# Side-chain preferences of a nanobody against a phage tail assembly chaperone

The nanobody covered a mostly helical surface of a tail assembly chaperone from an unclassified Caudoviricetes phage, where leucine, alanine, tyrosine and methionine lay among charged and polar side chains. Every structure and every effect on binding described here came from computational prediction, and none was measured.

Target, possibly one domain of the protein: MSDVEKIESPEVAHYDKIQSEELSKLAGLYAEAEKRDDNDPLMLQEKMTFYGMIYEIMGDMEALATGQEKLAYAYRQEVSARKFIHTKQIEENGSMRKLTGEERKAVAELAVRKYRRNEARFAEESKKWKNRRESVLEQINIMKRRQDLFADQWNKANALNGYS

Starting nanobody: EVQLVESGGGLVQPGGSLRLSCAASGSISSSFILAWYRQAPGKGRELVAGILENGLTSYADSVKGRFTISRDNAKNTLYLQMNSLRPEDTAVYYCAFLPFGPGPSGQTSYWGQGTLVTVSS

This is the structural model for those sequences.
Amino acid sequence: MSDVEKIESPEVAHYDKIQSEELSKLAGLYAEAEKRDDNDPLMLQEKMTFYGMIYEIMGDMEALATGQEKLAYAYRQEVSARKFIHTKQIEENGSMRKLTGEERKAVAELAVRKYRRNEARFAEESKKWKNRRESVLEQINIMKRRQDLFADQWNKANALNGYS
Amino acid sequence: EVQLVESGGGLVQPGGSLRLSCAASGSISSSFILAWYRQAPGKGRELVAGILENGLTSYADSVKGRFTISRDNAKNTLYLQMNSLRPEDTAVYYCAFLPFGPGPSGQTSYWGQGTLVTVSS
């Protein structure tokens, strides 16, 4: 592997580290939620609390991915401008040749290929976290509707079969 | 619908190695967590390792450097390579498929039946 391919971008390294840590938290919260019985009103409330924590983590991950996208964009613009300004000659077959303006643009675009890929990745990651977060919210809403059914059943049954 | 079957558990000496497999029937599509959990006798179920669809992994501190989670999408299988096993790793190991949204039947998680790992001299 080339040395350039082995060097991680700081925005990628930071995101990957946080994502790995948050994966552990998410997996733990799903395991705790699974221990709760949807048919027990108290346990259902606890399950909703765990899903609320999952929702928050996914929101934090969405925001992080959006931030990293903006950082990758900023790096792409900076590196592109630097390469365009400072790349005026190229070595071909042992001698130097001046580049045209169009050739300088092409060199700059090649130099930022990594940052373009990172920008696209983080845009995709942000969208995935948003979609995941929306799915979790729908699960919370389903559980809220179930809680409302428990309350209705309690009111109809009166004090004869109450839970407290 | 997803059904999960673990295999590869057994008795092993301390310092030994085992490879657990979890075969999934049905689609284990994108946007999910695949994970291994374990439950020792008299203890609660704890996370061992998790892996996202993009290959990023996370491990419990107690197994870092010794266990490796991986997946083979072509074989629809999740793996846990366990090296340098210790007596405290003795537990029933479960695989889990945790989609971020409800499945076709409204399920939000799928669990295997478990495979016993015993580490004893």

Numbering runs sequentially along each chain, without an antibody scheme. All changes were made in the binder, and each design was built on the running best and compared with it.

## 1. L98D/F100L

In the binder's CDR3, Leu98 lay against target Tyr30, and Phe100 against Tyr30, Met58 and Arg132. The design was predicted to bind worse and had no reliable pose. Putting a charge beside a nonpolar patch while shrinking a neighbouring side chain may have weakened the packing.

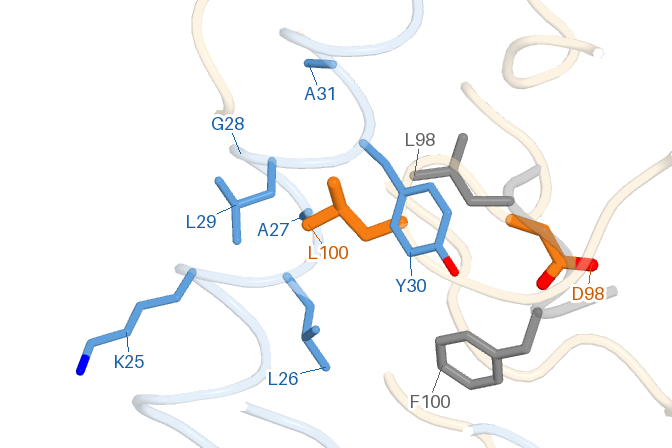
L98D/F100L laid onto the earlier pose near target Leu26, Ala27 and Tyr30, with old side chains gray, new ones orange and target residues blue. In every panel, a dashed line is a polar contact in that particular model; the text follows the consensus of the predictions, so the two can differ.

## 2. T57K/F100Y

The backbone of Thr57 in CDR2 hydrogen-bonded to target Ser20, while Phe100 occupied the Tyr30, Met58 and Arg132 patch. Predicted binding was worse, and the binder could not be placed with confidence. Either the added charge or a hydroxyl near Met58 could have been responsible.

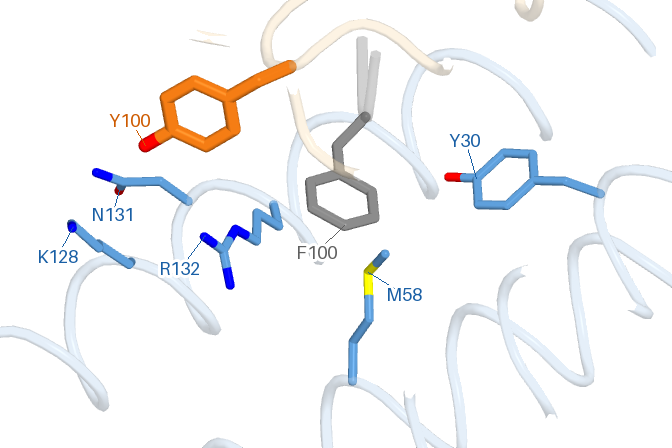
F100Y laid onto the earlier pose beside target Tyr30, Met58 and Arg132.

## 3. L52F/L56H/L98Y

In CDR2, Leu52 touched target Gln19 and Leu23, and Leu56 touched Gln19; Leu98 rested on Tyr30. This design was predicted to bind better and became the running best.

In a shifted pose, Phe52 covered Leu23 and Ala27, His56 lay against Ser20 and Leu23 and hydrogen-bonded to Ser24, and Tyr98 spanned Tyr30 and Glu34. Binder Phe32 gained contact with target Met58 and Arg132, while binder Ile33 left Leu23 and Leu26. The rings probably suited a helix face mixing nonpolar and polar groups, although no single change could be credited.

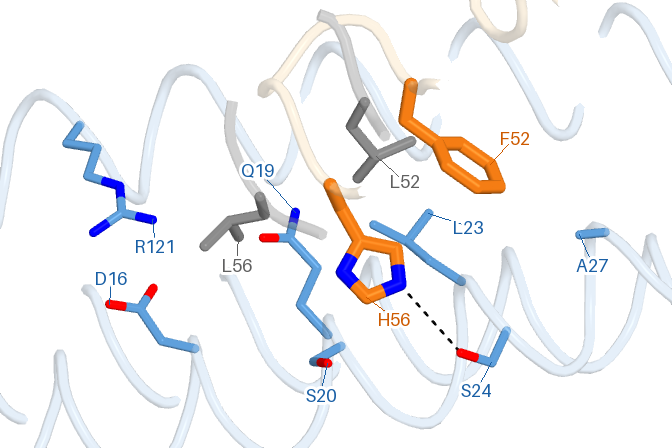
L52F and L56H beside target Gln19, Ser20, Leu23, Ser24 and Ala27.

## 4. H56R

His56 sat against target Ser20 and Leu23 and bonded to Ser24. With arginine, the design was predicted to bind far worse and lacked a dependable pose. A long, charged side chain probably could not reproduce the compact ring's fit between the serines.

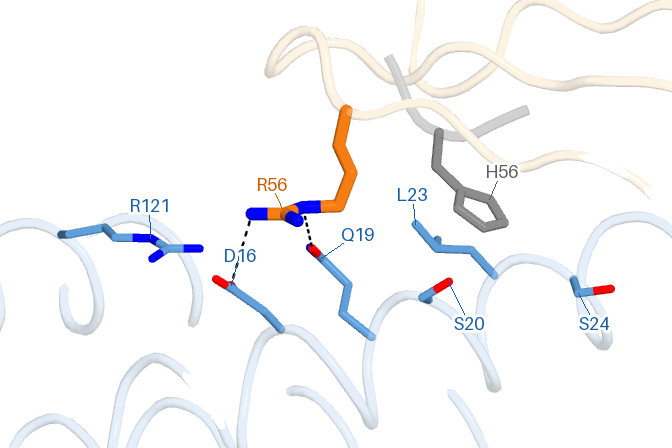
H56R near target Ser20, Leu23 and Ser24.

## 5. F52W/S58G

Phe52 covered target Leu23 and Ala27, and binder Ser58 only grazed Ser24 and Ala27. The prediction was for far worse binding, with no trustworthy placement. Tryptophan may have crowded the helix, or glycine may have loosened CDR2.

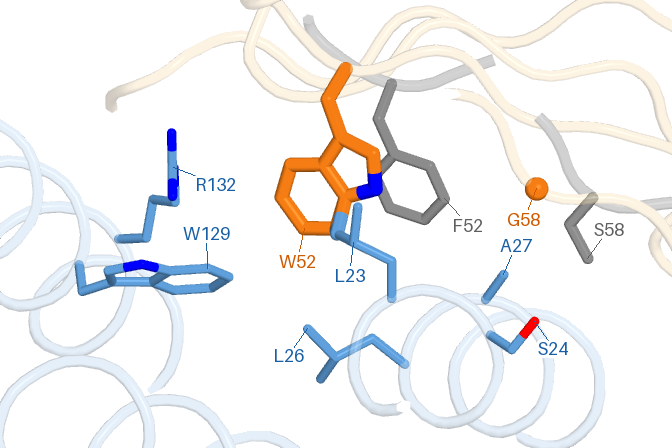
F52W/S58G beside target Leu23, Ser24, Leu26 and Ala27.

## 6. S58I/Y98D/T108A

Binder Ser58 was at the edge of contact, Tyr98 lay on target Tyr30 and Glu34, and CDR3 Thr108 met Tyr51 and Gln139. The design was predicted to bind worse. Ile58 reached Ala27 in a shifted pose, but neither Asp98 nor Ala108 held a lasting contact, and framework Tyr37 and Leu47 lost packing. Aspartate, which lacked the ring and could repel Glu34, was a plausible contributor.

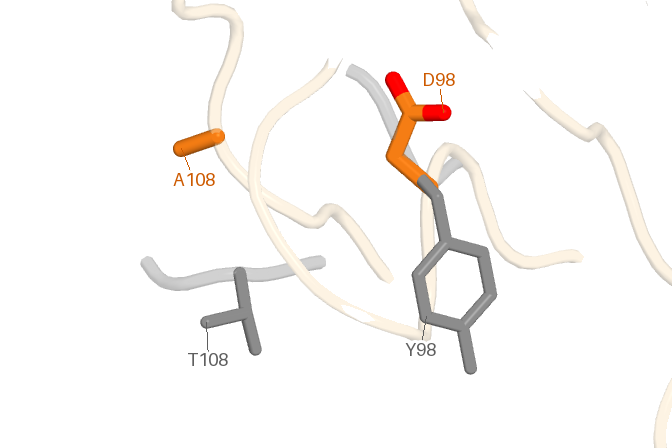
Y98D and T108A with the old binder laid onto the new pose and no target residue near enough to draw.

## 7. F32E/P102T

Phe32 in CDR1 nestled among target Leu26, Tyr30, Met58 and Arg132, and Pro102 in CDR3 touched Glu138. Binding was predicted to be far worse, and the pose was uncertain. Glutamate might have paired with Arg132, but burying a charge in otherwise nonpolar surroundings probably cost more. The threonine's share was unresolved.

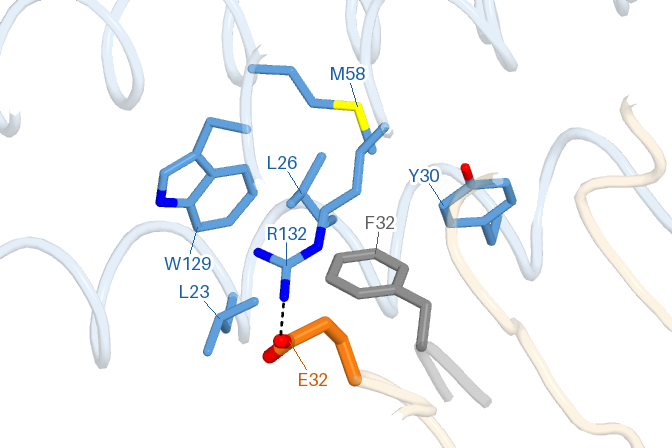
F32E among target Leu26, Tyr30, Met58 and Arg132.

## 8. S31V/H56S

Ser31 in CDR1 had no persistent contact, whereas His56 engaged target Ser20, Leu23 and Ser24. This pair was predicted to bind far worse and yielded no credible pose. Serine was probably too short to stand in for histidine, though valine may also have disturbed CDR1.

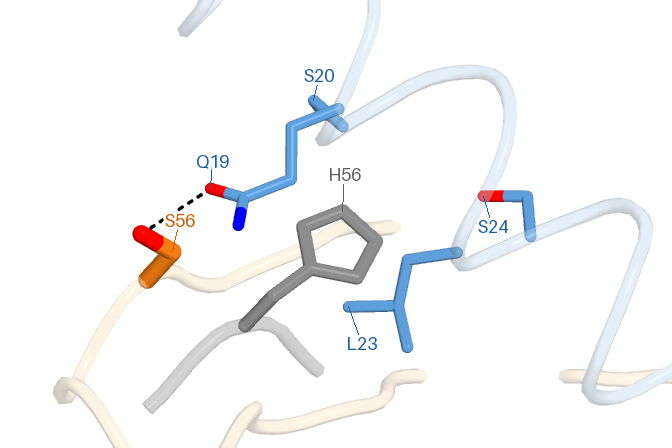
H56S near target Ser20, Leu23 and Ser24.

## 9. I33Y

Ile33 in CDR1 touched target Tyr30. The tyrosine design was predicted to bind far better and became the running best. Tyr33 contacted Ala27 as well as Tyr30, and target Glu34 gained packing from binder Tyr37 and a hydrogen bond from Tyr98, while binder Leu47 left Ala27. Replacing a side chain that branched close to the backbone may have let this region settle more comfortably against the helix.

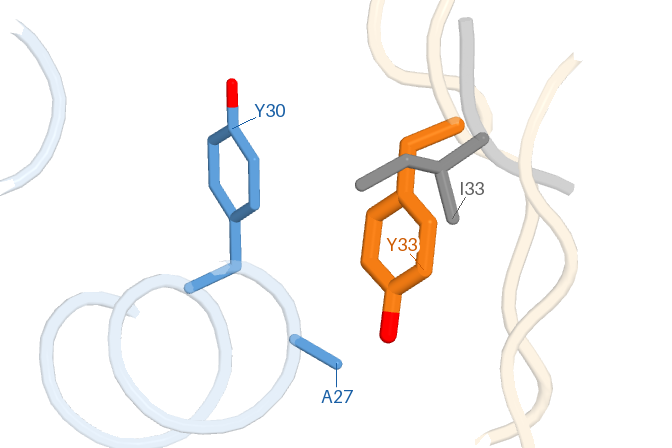
I33Y against target Ala27 and Tyr30.

## 10. F32P/Y33G/N54Y

Phe32 now lay among target Leu23, Leu26, Met58, Trp129 and Arg132, Tyr33 covered Ala27 and Tyr30, and CDR2 Asn54 hydrogen-bonded to Gln19. Far worse binding was predicted, without a reliable pose. Proline and glycine removed adjacent rings and probably reshaped CDR1, so the effect of Tyr54 could not be judged.

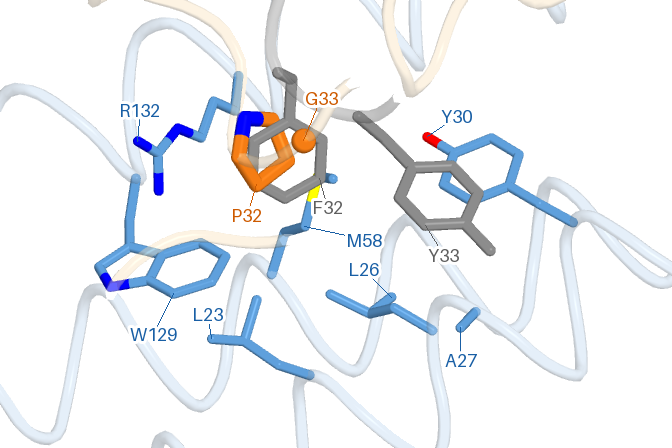
F32P and Y33G near target Leu23, Leu26, Tyr30, Met58 and Trp129.

## 11. F32N/H56I/S109A

Phe32 filled its largely nonpolar pocket, His56 bonded to target Ser20 and Ser24, and CDR3 Ser109 brushed Glu34. The design was predicted to bind far worse. Asn32 contacted only Arg132, to which it hydrogen-bonded; Ile56 touched Gln19, Ser20 and Leu23 without hydrogen bonds; and Ala109 made no stable contact. The exchange apparently put polarity where packing was needed and removed it where it had been useful.

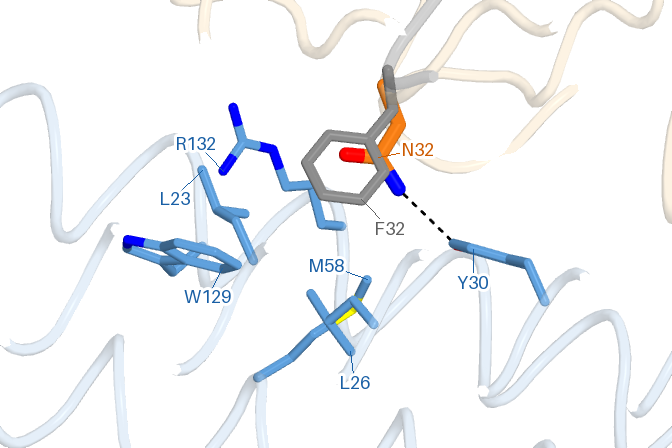
F32N among target Leu23, Leu26, Met58, Trp129 and Arg132.

## 12. F52M

Phe52 rested across target Leu23, Leu26 and Ala27. Methionine was predicted to bind far worse, and its complex could not be modelled confidently. Because methionine is also nonpolar, this isolated change suggested that the flat, rigid shape of the ring mattered.

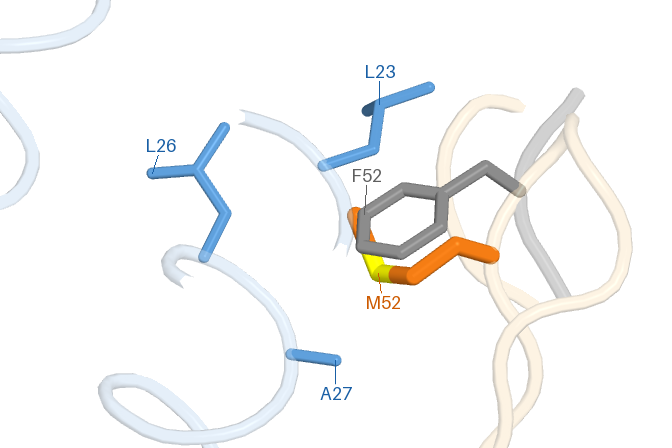
F52M beside target Leu23, Leu26 and Ala27.

## 13. Y33L

Tyr33 lay over target Ala27 and Tyr30. The leucine design was predicted to bind about equally well, and tyrosine was retained. Leu33 touched only Tyr30, but binder Leu47 recovered Ala27 and Thr108 bonded to Gln139, perhaps offsetting packing lost elsewhere. A ring therefore seemed unnecessary here. Contacts alone did not explain the difference from isoleucine, which had also touched Tyr30, although branching was a possible cause.

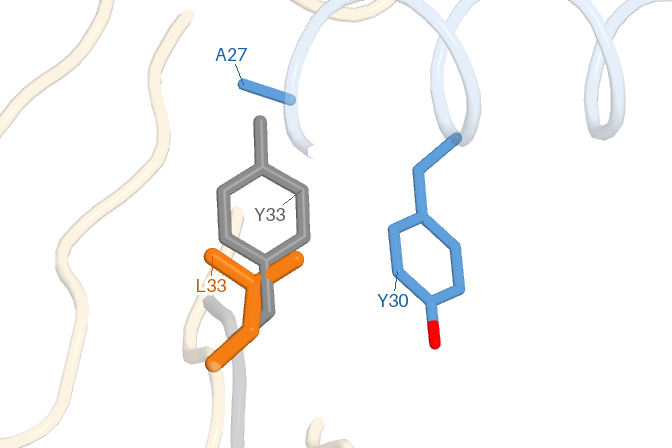
Y33L beside target Ala27 and Tyr30.

## 14. G106Y

Gly106 in CDR3 made only glancing contact with target Ile142. Predicted binding was essentially unchanged, and glycine stayed. Tyr106 leaned on Glu138, probably too peripheral a contact to add much.

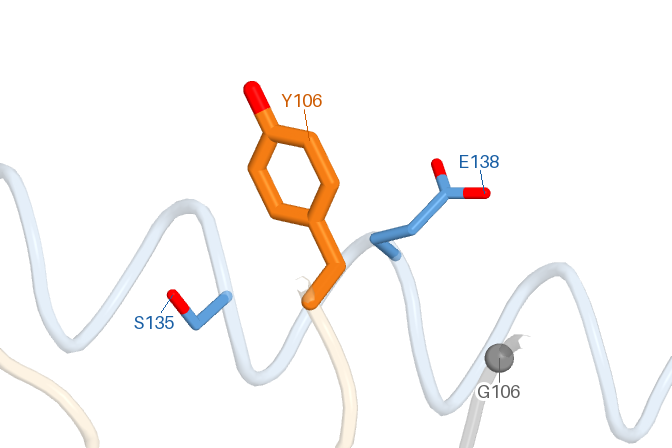
G106Y near target Ser135 and Glu138, with the old binder laid onto the new pose.

## 15. F52L/E53V/Y98F

Phe52 covered target Leu23, Leu26 and Ala27, CDR2 Glu53 formed a salt bridge with Arg132, and Tyr98 lay on Tyr30 and bonded to Glu34. The combination was predicted to bind far worse. In a shifted pose, Leu52 kept the same partners, but Val53 scarcely reached Leu23 or Arg132, Phe98 had no sustained contact, and binder Tyr33 lost Ala27 and Tyr30. Removing the carboxylate and the hydroxyl may have cost the binder its alignment, with the smaller Leu52 possibly contributing.

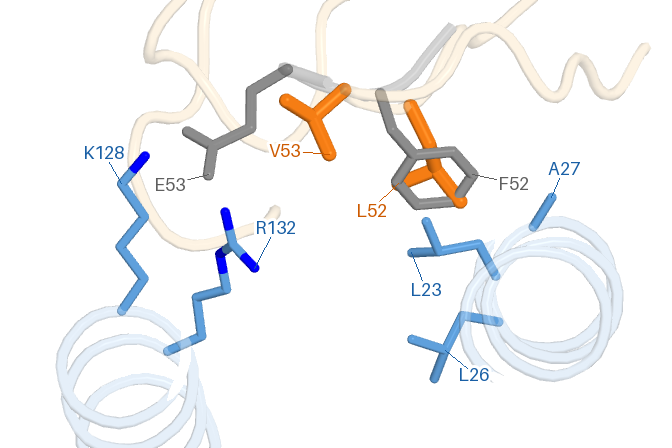
F52L and E53V near target Leu23, Leu26, Ala27 and Arg132.

## 16. F32L

Phe32 contacted target Leu23, Leu26, Met58, Trp129 and Arg132. This single change was predicted to make binding far worse. The binder adopted a different pose, in which Leu32 touched only Arg132. Nonpolar character was apparently insufficient, and the ring's breadth seemed necessary to bridge the helices lining the pocket.

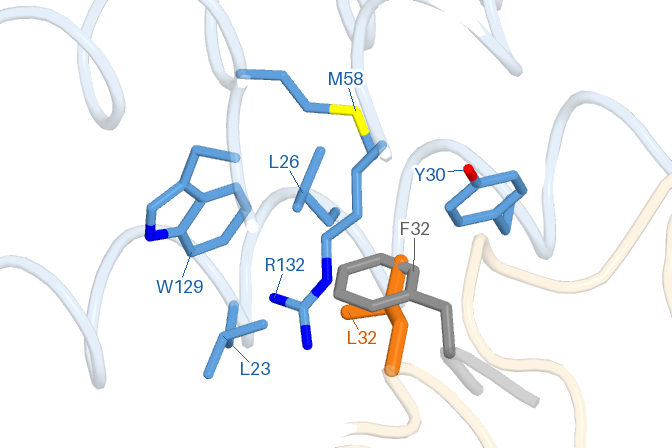
F32L among target Leu23, Leu26, Met58, Trp129 and Arg132.

## 17. S58V/P102V

Binder Ser58 just reached target Ala27, and Pro102 touched Glu138. The design was predicted to bind better, and both valines entered the running best. Val58 sat against Ser24 and Ala27, while Val102 met Ser135, Val136 and Gln139. Each plausibly filled spare space along a helix, but their contributions were not separated.

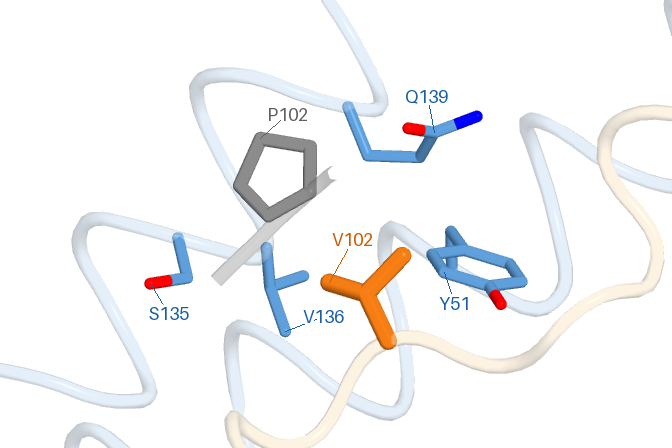
P102V near target Ser135, Val136 and Gln139, with the old binder laid onto the new pose.

## 18. Y33L/Y98W/F100L

Tyr33 covered target Ala27 and Tyr30, Tyr98 engaged Tyr30 and Glu34, and Phe100 only skimmed Arg132 and Ser135. The design was predicted to bind worse, and the changes were dropped. Leu33 touched Tyr30, Trp98 preserved the tyrosine's packing and Glu34 hydrogen bond, and Leu100 met Arg132. CDR3 gained other contacts, but framework Tyr37 and Leu47 lost packing and His56 lost its bond to target Ser24. Since Y33L had earlier been neutral, the CDR3 changes may have unsettled the interface, though the contacts did not establish this.

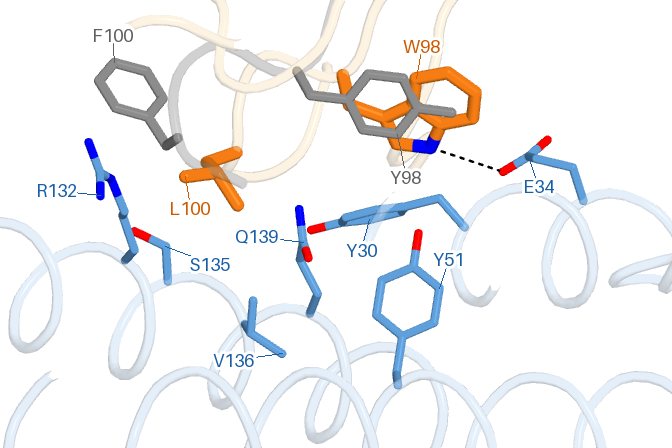
Y98W and F100L near target Tyr30, Glu34, Arg132 and Ser135.

## What the target favored

The best design overall was design 17, which carried I33Y/L52F/L56H/S58V/L98Y/P102V. It had a confidently modelled interface and was predicted to bind far better than the starting nanobody.

Final nanobody: EVQLVESGGGLVQPGGSLRLSCAASGSISSSFYLAWYRQAPGKGRELVAGIFENGHTVYADSVKGRFTISRDNAKNTLYLQMNSLRPEDTAVYYCAFYPFGVGPSGQTSYWGQGTLVTVSS

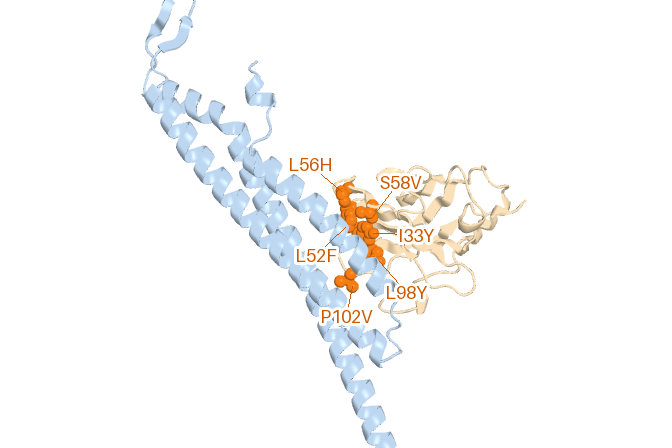
The final complex, with the target pale blue, the binder pale orange and side chains that differ from the start shown as orange spheres.

The predictions favored phenylalanine at binder position 32, in the pocket formed by target Leu23, Leu26, Tyr30, Met58, Trp129 and Arg132, and at position 52, across Leu23 and Ala27. They also favored histidine at 56, which combined packing with hydrogen bonds to Ser20 and Ser24. Single changes supported each of these preferences. At 33, beside target Tyr30, tyrosine was preferred to isoleucine, and leucine did about as well as tyrosine.

Support for the other positions came from combined changes. The predictions favored keeping binder Glu53 opposite target Arg132, Asn54 beside Gln19, and Tyr98 with its ring on Tyr30 and its hydrogen bond to Glu34. Compact valines at 58 and 102 suited the neighbouring helix surfaces.

The changes to avoid, on these predictions, were smaller or polar residues at 32, methionine at 52 and arginine at 56. Less certainly, the same applied to aspartate at 98, other replacements of Phe52 or His56, and replacement of Phe100. Added bulk at 106 brought no predicted gain.